# Editing a minibinder against an HTH luxR-type domain-containing protein

The starting design is an 87-residue minibinder that lays its second and third helices against a largely helical surface of its target, an HTH luxR-type domain-containing protein from Cytophagales.

Target sequence: MKTLDYSSLMDHKIRRIIRQEEFRLSHIKHFQKLTPREKEIIELVIEGLSNKEIGEMLFISRCTVEQHRKNINRKLSIRNAMQLYSYALAFDLI

Starting design: MTFAEARRAFRAYVRAVRALPLPRPAKLFFVTAFFEGLLTAAPRMHRRKRRRAQARGDGEELDRVARETRENVRGHAALWEEGKRAL

Predicted structure:
Amino acid sequence: MKTLDYSSLMDHKIRRIIRQEEFRLSHIKHFQKLTPREKEIIELVIEGLSNKEIGEMLFISRCTVEQHRKNINRKLSIRNAMQLYSYALAFDLI
Amino acid sequence: MTFAEARRAFRAYVRAVRALPLPRPAKLFFVTAFFEGLLTAAPRMHRRKRRRAQARGDGEELDRVARETRENVRGHAALWEEGKRAL
């Protein structure tokens, strides 16, 4: 295995940055469909709050939180937390 | 600093380093360190523009910033490969 030297670390850093920018560009239209409330809920989900805890914090029912999360998943075309986290990183929700 | 300015600065720096009586690993170290500075500054500026557009709800500006950022990153990637080849 070639050792990781400074220039090789730069190669890896550039590839990572390219992937991040391409993700952002290809997903910005999906992100733009989110309402402010939906973005707020994403932030709380990423912080690890349960639907019940989110509802308590936002003064809405757990069922309303669940509906918002279904809408978020549909708008972003995602099915799991890893995909949600990718959006949060790309669009500065964390 | 604009990409054009960064490109001129990097190219000038690579030419200077190439002329030095140093082994290639040392030349790569200096050129890499210089390029890291250029690469760090550009993403920070684009992040600021992106966050401002998001705060204003300006979707057209957000899309414009994303396209500009992609082209900037692609330009930097090509510039990096050019600099390595020159050494």
């Amino acid at each position: 295995m070639k050792t990781l030297d400074y220039s090789s670390l730069m190669d890896h850093k550039i590839r990572r940055i390219i992937r991040q920018e391409e993700f952002r560009l290809s997903h910005i239209k999906h992100f733009q469909k989110l309402t402010p409330r939906e973005k707020e809920i994403i932030e709380l989900v990423i912080e690890g709050l349960s639907n019940k805890e989110i509802g308590e914090m936002l003064f809405i029912s757990r069922c309303t939180v669940e509906q918002h999360r279904k809408n978020i998943n549909r708008k972003l075309s995602i099915r799991n937390a890893m995909q949600l986290y990718s959006y949060a990183l790309a669009f500065d929700l964390i | 600093m604009t990409f054009a300015e960064a490109r001129r600065a990097f190219r000038a720096y690579v030419r200077a380093v190439r002329a030095l009586p140093l082994p290639r690993p040392a030349k790569l170290f200096f050129v890499t360190a210089f390029f890291e500075g250029l690469l760090t500054a550009a993403p920070r500026m684009h992040r600021r523009k992106r966050r401002r557009a998001q705060a204003r709800g300006d979707g057209e500006e957000l899309d414009r910033v994303a396209r500009e950022t992609r082209e900037n990153v692609r330009g930097h990637a090509a510039l990096w490969e050019e600099g390595k080849r020159a050494l």

Binder helix 2 runs from target Y6 and M10 to the loop residue D92, while helix 3 follows target I14, I17, I18, L25 and I28. Every structure and effect described here comes from computational prediction rather than measurement. Each design is made from, and compared with, the best so far, called the incumbent.

## E36D

Binder E36, in helix 2, hydrogen-bonds to target Y6, rests against M10 and forms a salt bridge with K13. Shortening it to aspartate has a neutral influence on predicted binding. D36 keeps the M10 and K13 contacts, so the lost hydrogen bond appears dispensable. The starting design remains the incumbent.

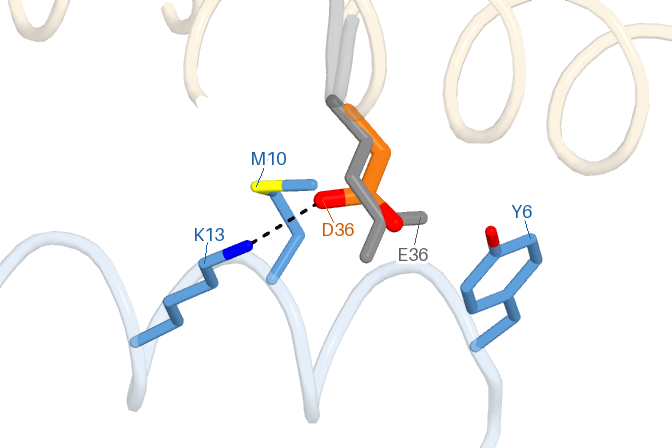
E36D beside target Y6, M10 and K13, with the old side chain gray, the new one orange and target residues blue. Throughout, dashed lines are the polar contacts of just the one model drawn; the text follows the consensus of the predictions, so the two can differ.

## R74Q

Binder R74, in helix 3, pairs with target E22. In the R74Q variant, the modelled hold on the target is essentially unchanged, and the edit is not kept. Q74 has no lasting partner, while binder L28 and L62 reach target S7 and Q32, respectively. The salt bridge may matter little, or these contacts may compensate.

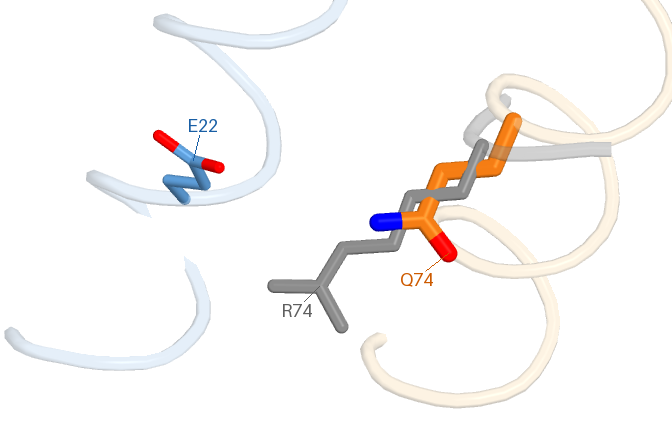
R74Q beside target E22.

## L39Y

Binder L39, in helix 2, lies against target K13 and I17. Against the incumbent, L39Y loses on predicted affinity. The tyrosine only grazes I17, suggesting that its rigid, polar-tipped ring fits less well than leucine.

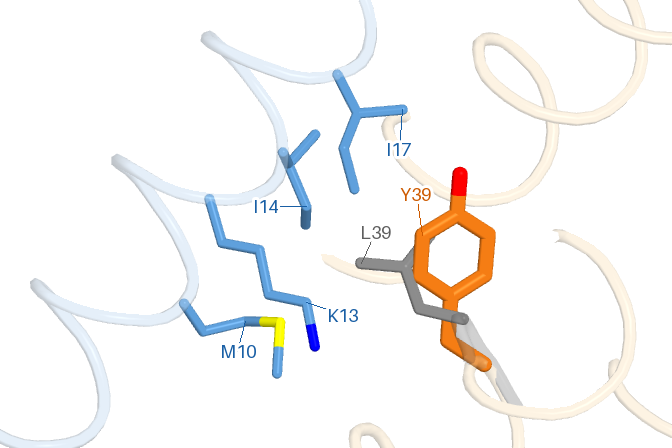
L39Y with target M10, K13, I14 and I17.

## F29Y+R50Y+T69N

Binder F29 touches target Y6, R50 bridges to D92 while lying against the like-charged R24, and T69 meets E21. The variant shows greatly reduced binding in the prediction. No reliable arrangement of the complex emerges, and the loss cannot be assigned to one edit.

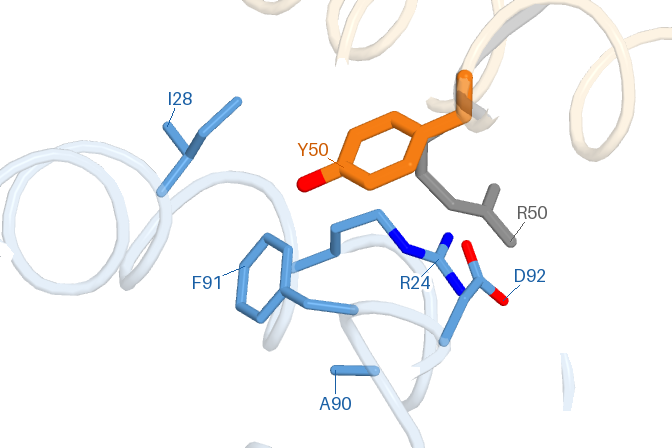
R50Y, overlaid on the incumbent's pose, near target R24, F91 and D92.

## F35E

Binder F35, in helix 2, sits against target M10. In this binder, F35E sharply reduces predicted binding. The variant cannot be placed with confidence; a likely cause is the cost of burying a charge where an aromatic ring covered methionine.

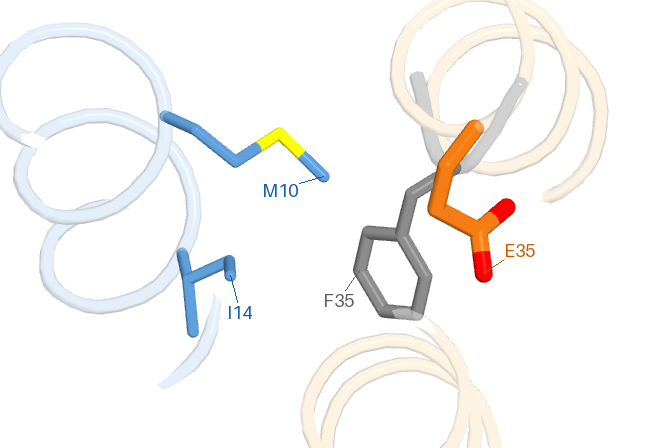
F35E with target M10 and I14.

## F35A+Q54L+A77T

Binder F35 covers target M10, Q54 hydrogen-bonds to the F91 backbone, and A77 skims I14 and I18. Together, these edits are predicted to disfavor binding strongly. The binder's placement becomes uncertain. Removing the ring or the hydrogen-bonding amide could contribute, but no edit is isolated.

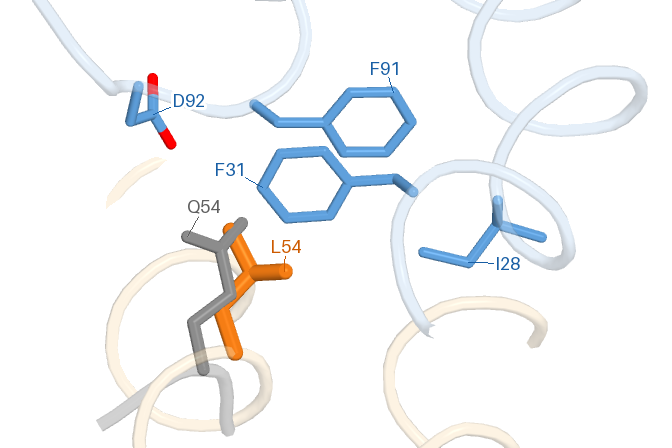
Q54L among target I28, F31, F91 and D92.

## L39V+R47P+R51M

On helix 2, binder L39 contacts target K13 and I17, R47 forms a salt bridge with D92, and R51 leans on D92. In this variant, the computed hold is far weaker. No dependable pose results. Proline may disrupt the helix, and two positive charges vanish beside D92, though these effects cannot be separated from that of L39V.

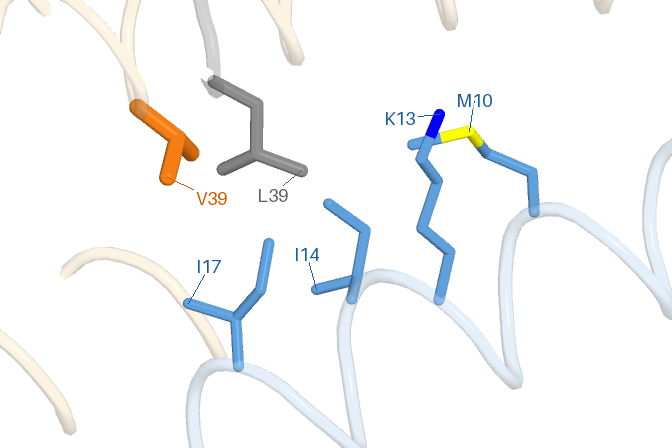
L39V with target M10, K13, I14 and I17.

## A66L

Binder A66, in helix 3, touches target L25. Against the incumbent, A66L wins on predicted affinity by a wide margin. Leucine spans target R24, L25 and I28, probably filling space that alanine leaves open and burying more nonpolar surface. Elsewhere, binder Q54 gains a hydrogen bond to target D92, and binder L39 exchanges K13 and I17 for M10. This design becomes the incumbent.

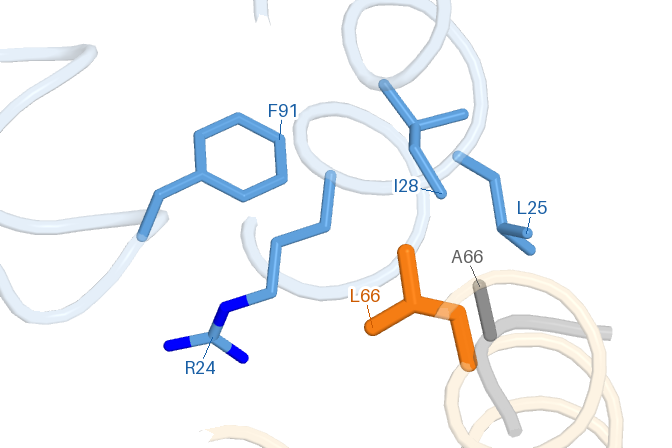
A66L with target R24, L25, I28 and F91.

## L39K

Binder L39 now rests on target M10. The L39K variant shows much poorer predicted binding. Lysine merely brushes target K13, although binder Q54 gains packing against F91. As with tyrosine, lost hydrophobic packing is a plausible cause, perhaps compounded by like charges.

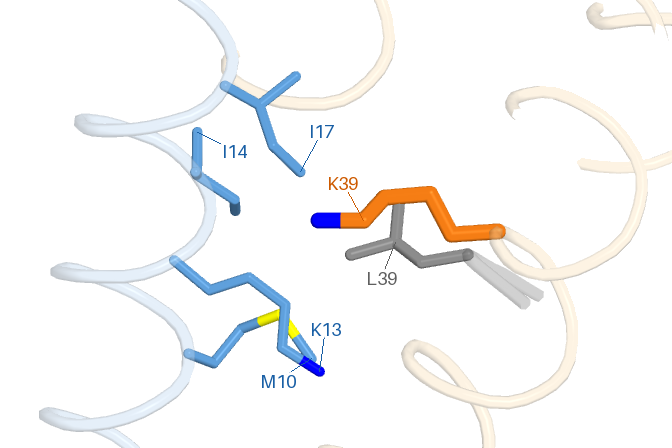
L39K with target M10, K13, I14 and I17.

## L39F+L62Q+K84P

Binder L39 and L62 contact target M10 and I28, respectively, and K84 pairs with D11. The combination severely reduces modelled binding. Without a trustworthy pose, contacts offer no explanation, although a polar group beside I28 and a proline in helix 3 are both possible liabilities.

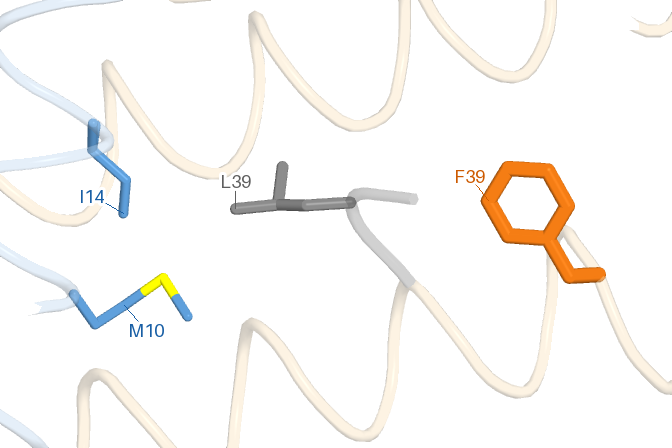
L39F, overlaid on the incumbent's pose, with target M10 and I14.

## F29L+T32A+T69E

Binder F29 and T32 lie on target Y6, T32 also touches M10, and T69 meets E21. These edits heavily disfavor predicted binding. The binder shifts: L29 touches target Y6 and M10, A32 retains only M10, and E69 lies on L25 near E21. Binder F35 also leaves M10. Repulsion between the glutamates may contribute, but is not tested alone.

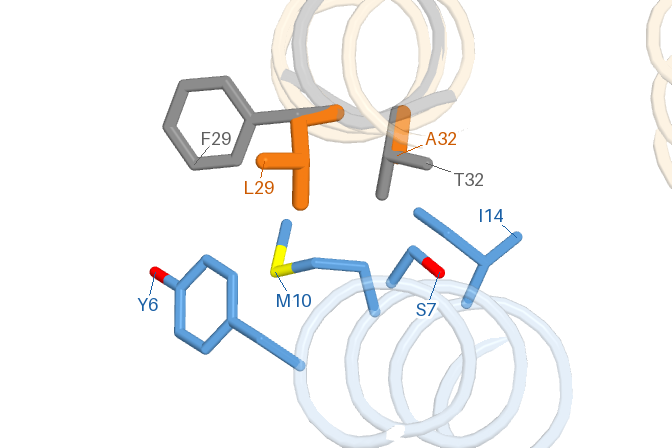
T32A and F29L near target Y6 and M10, with the old binder overlaid on the new pose.

## D63L

Binder D63, in helix 3, scarcely reaches target L25 and I28. D63L leaves the binder on par with the incumbent in predicted binding, and is not adopted. L63 settles against target I28, and binder L39 moves from M10 to K13. The added contact apparently brings little net benefit.

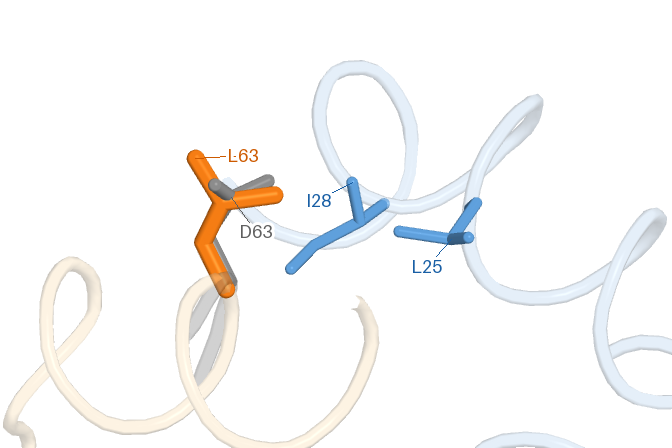
D63L with target L25 and I28.

## T69S

Binder T69, in helix 3, rests against target E21. In the T69S variant, the predicted hold is much weaker. The pose changes, with S69 meeting target L25, and binder T32 and F35 losing Y6 and M10, respectively. Serine lacks only a methyl group, so threonine's branched shape may help set the register of the interface.

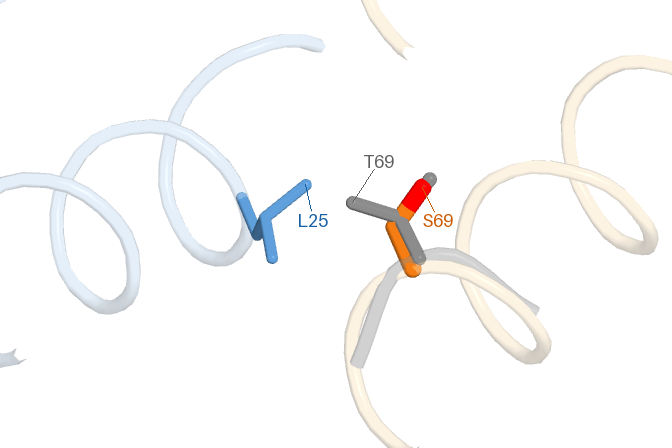
T69S beside target L25, with the old binder overlaid on the new pose.

## L39F+R51E+L66A

Binder L39 touches target M10, R51 touches D92, and L66 spans R24, L25 and I28. The variant loses heavily on computed affinity. Its placement is unresolved. Undoing A66L probably costs packing, and E51 may repel target D92, but the share of each edit is unknown.

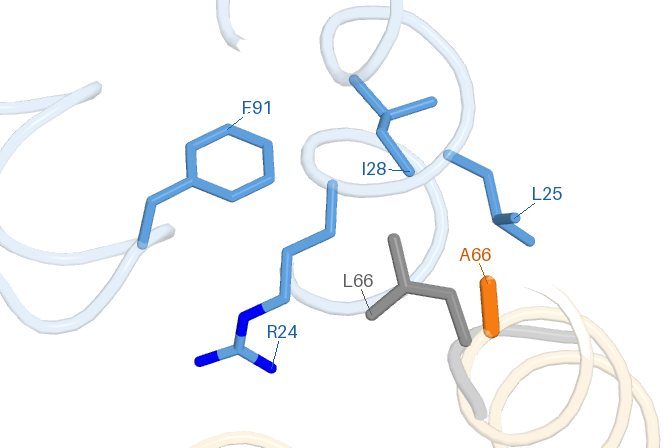
L66A, overlaid on the incumbent's pose, with target R24, L25, I28 and F91.

## L66D

Here aspartate replaces the binder leucine that covers target R24, L25 and I28. The variant shows drastically reduced predicted binding. No convincing pose is found. A short, charged side chain presumably cannot replace leucine against L25 and I28, even with R24 nearby.

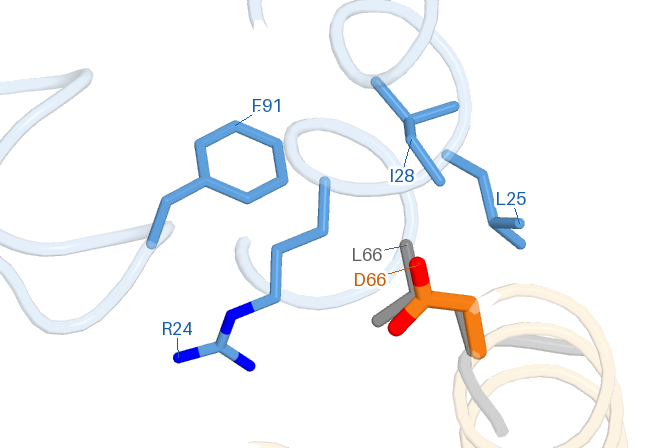
L66D, overlaid on the incumbent's pose, with target R24, L25, I28 and F91.

## P43L+K49L+D63L

Binder P43 and K49, in helix 2, have no persistent target contact, and D63 only skims target L25 and I28. The combination boosts predicted binding and becomes the incumbent, retaining A66L. Binder L43 now meets target I17, as does L39, which leaves M10. L63 lies on I28, while L49 has no steady partner. Since D63L alone is neutral, the gain probably involves helix 2, perhaps through extra packing or removal of proline, but neither edit there is isolated.

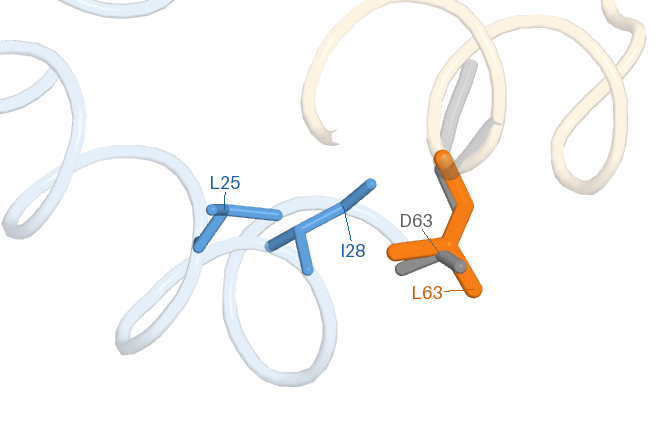
D63L with target L25 and I28.

## T32K+E36D+R70P

Binder T32 and E36 both contact target Y6 and M10, E36 also pairs with K13, and R70 lies on L25. These edits make the binder inferior to the incumbent in expected binding. K32 keeps its partners, D36 loses Y6, and P70 meets target E21. Binder Q54 and G59 lose hydrogen bonds to target D92 and Q32, and L63 leaves I28, despite gains near S7 and I14. Proline may distort helix 3, though it is not tested alone.

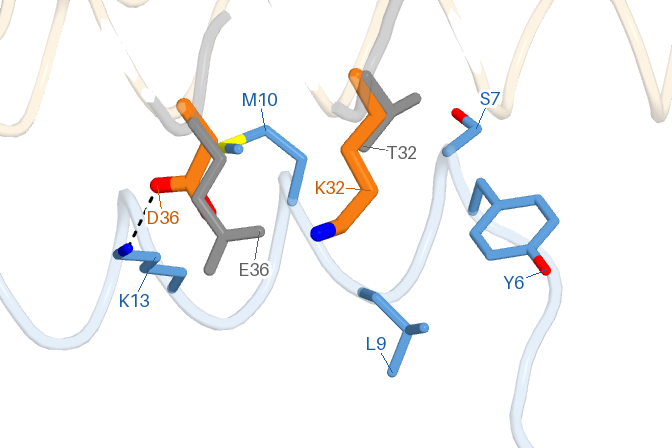
E36D and T32K near target Y6, M10 and K13.

## F35Y+E36D+L66D

Binder F35 covers target M10 and I14, E36 engages Y6, M10 and K13, and L66 spans R24, L25 and I28. Together, the edits strongly disfavor modelled binding. Y35 and D36 preserve their contacts, whereas D66 forms a salt bridge with target R24 but loses I28. Binder R50 turns from target D92 to E21, R51 leaves D92, and L39 leaves I17. Given its earlier effect alone, L66D is the likeliest cause.

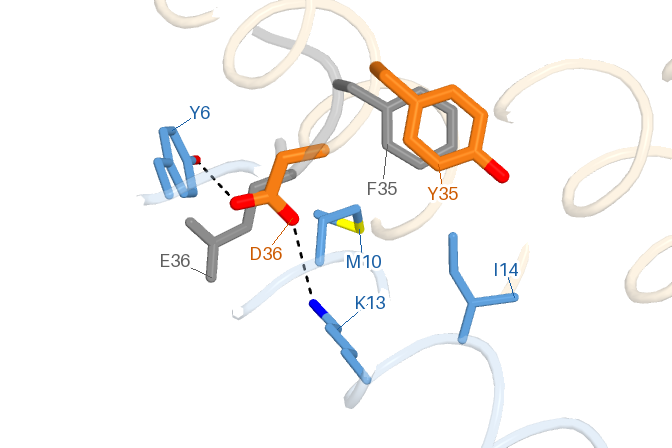
E36D and F35Y with target Y6, M10, K13 and I14.

## P43L+K49L+D63L+A66L

The best design overall carries these four edits and is predicted to bind far better than the start, with a confidently modelled interface.

Final design: MTFAEARRAFRAYVRAVRALPLPRPAKLFFVTAFFEGLLTAALRMHRRLRRRAQARGDGEELLRVLRETRENVRGHAALWEEGKRAL

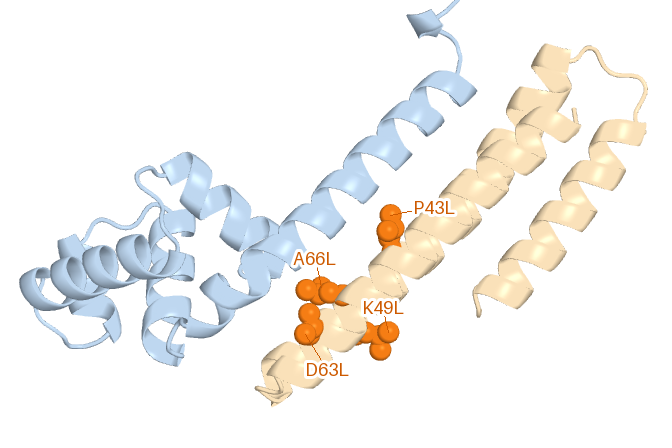
The final complex, with the target pale blue, the binder pale orange and the side chains changed from the start as orange spheres.

The predictions favor hydrophobic coverage of the target's helical face. The clearest case is leucine at binder position 66, against target R24, L25 and I28. They also favor keeping binder F35 over target M10 and I14, L39 near I17, and T69 against E21. Leucines at 43, 49 and 63 are supported only as a group. Binder R47, R50, R51 and Q54 surround target D92 with complementary polar groups, although none is edited alone, and binder W80 supplies packing that goes untested.

Shortening binder E36 or removing the charge of R74 is tolerated. The predictions argue against acidic residues at 35 or 66, tyrosine or lysine at 39, serine at 69 and, less directly, new prolines in either contacting helix.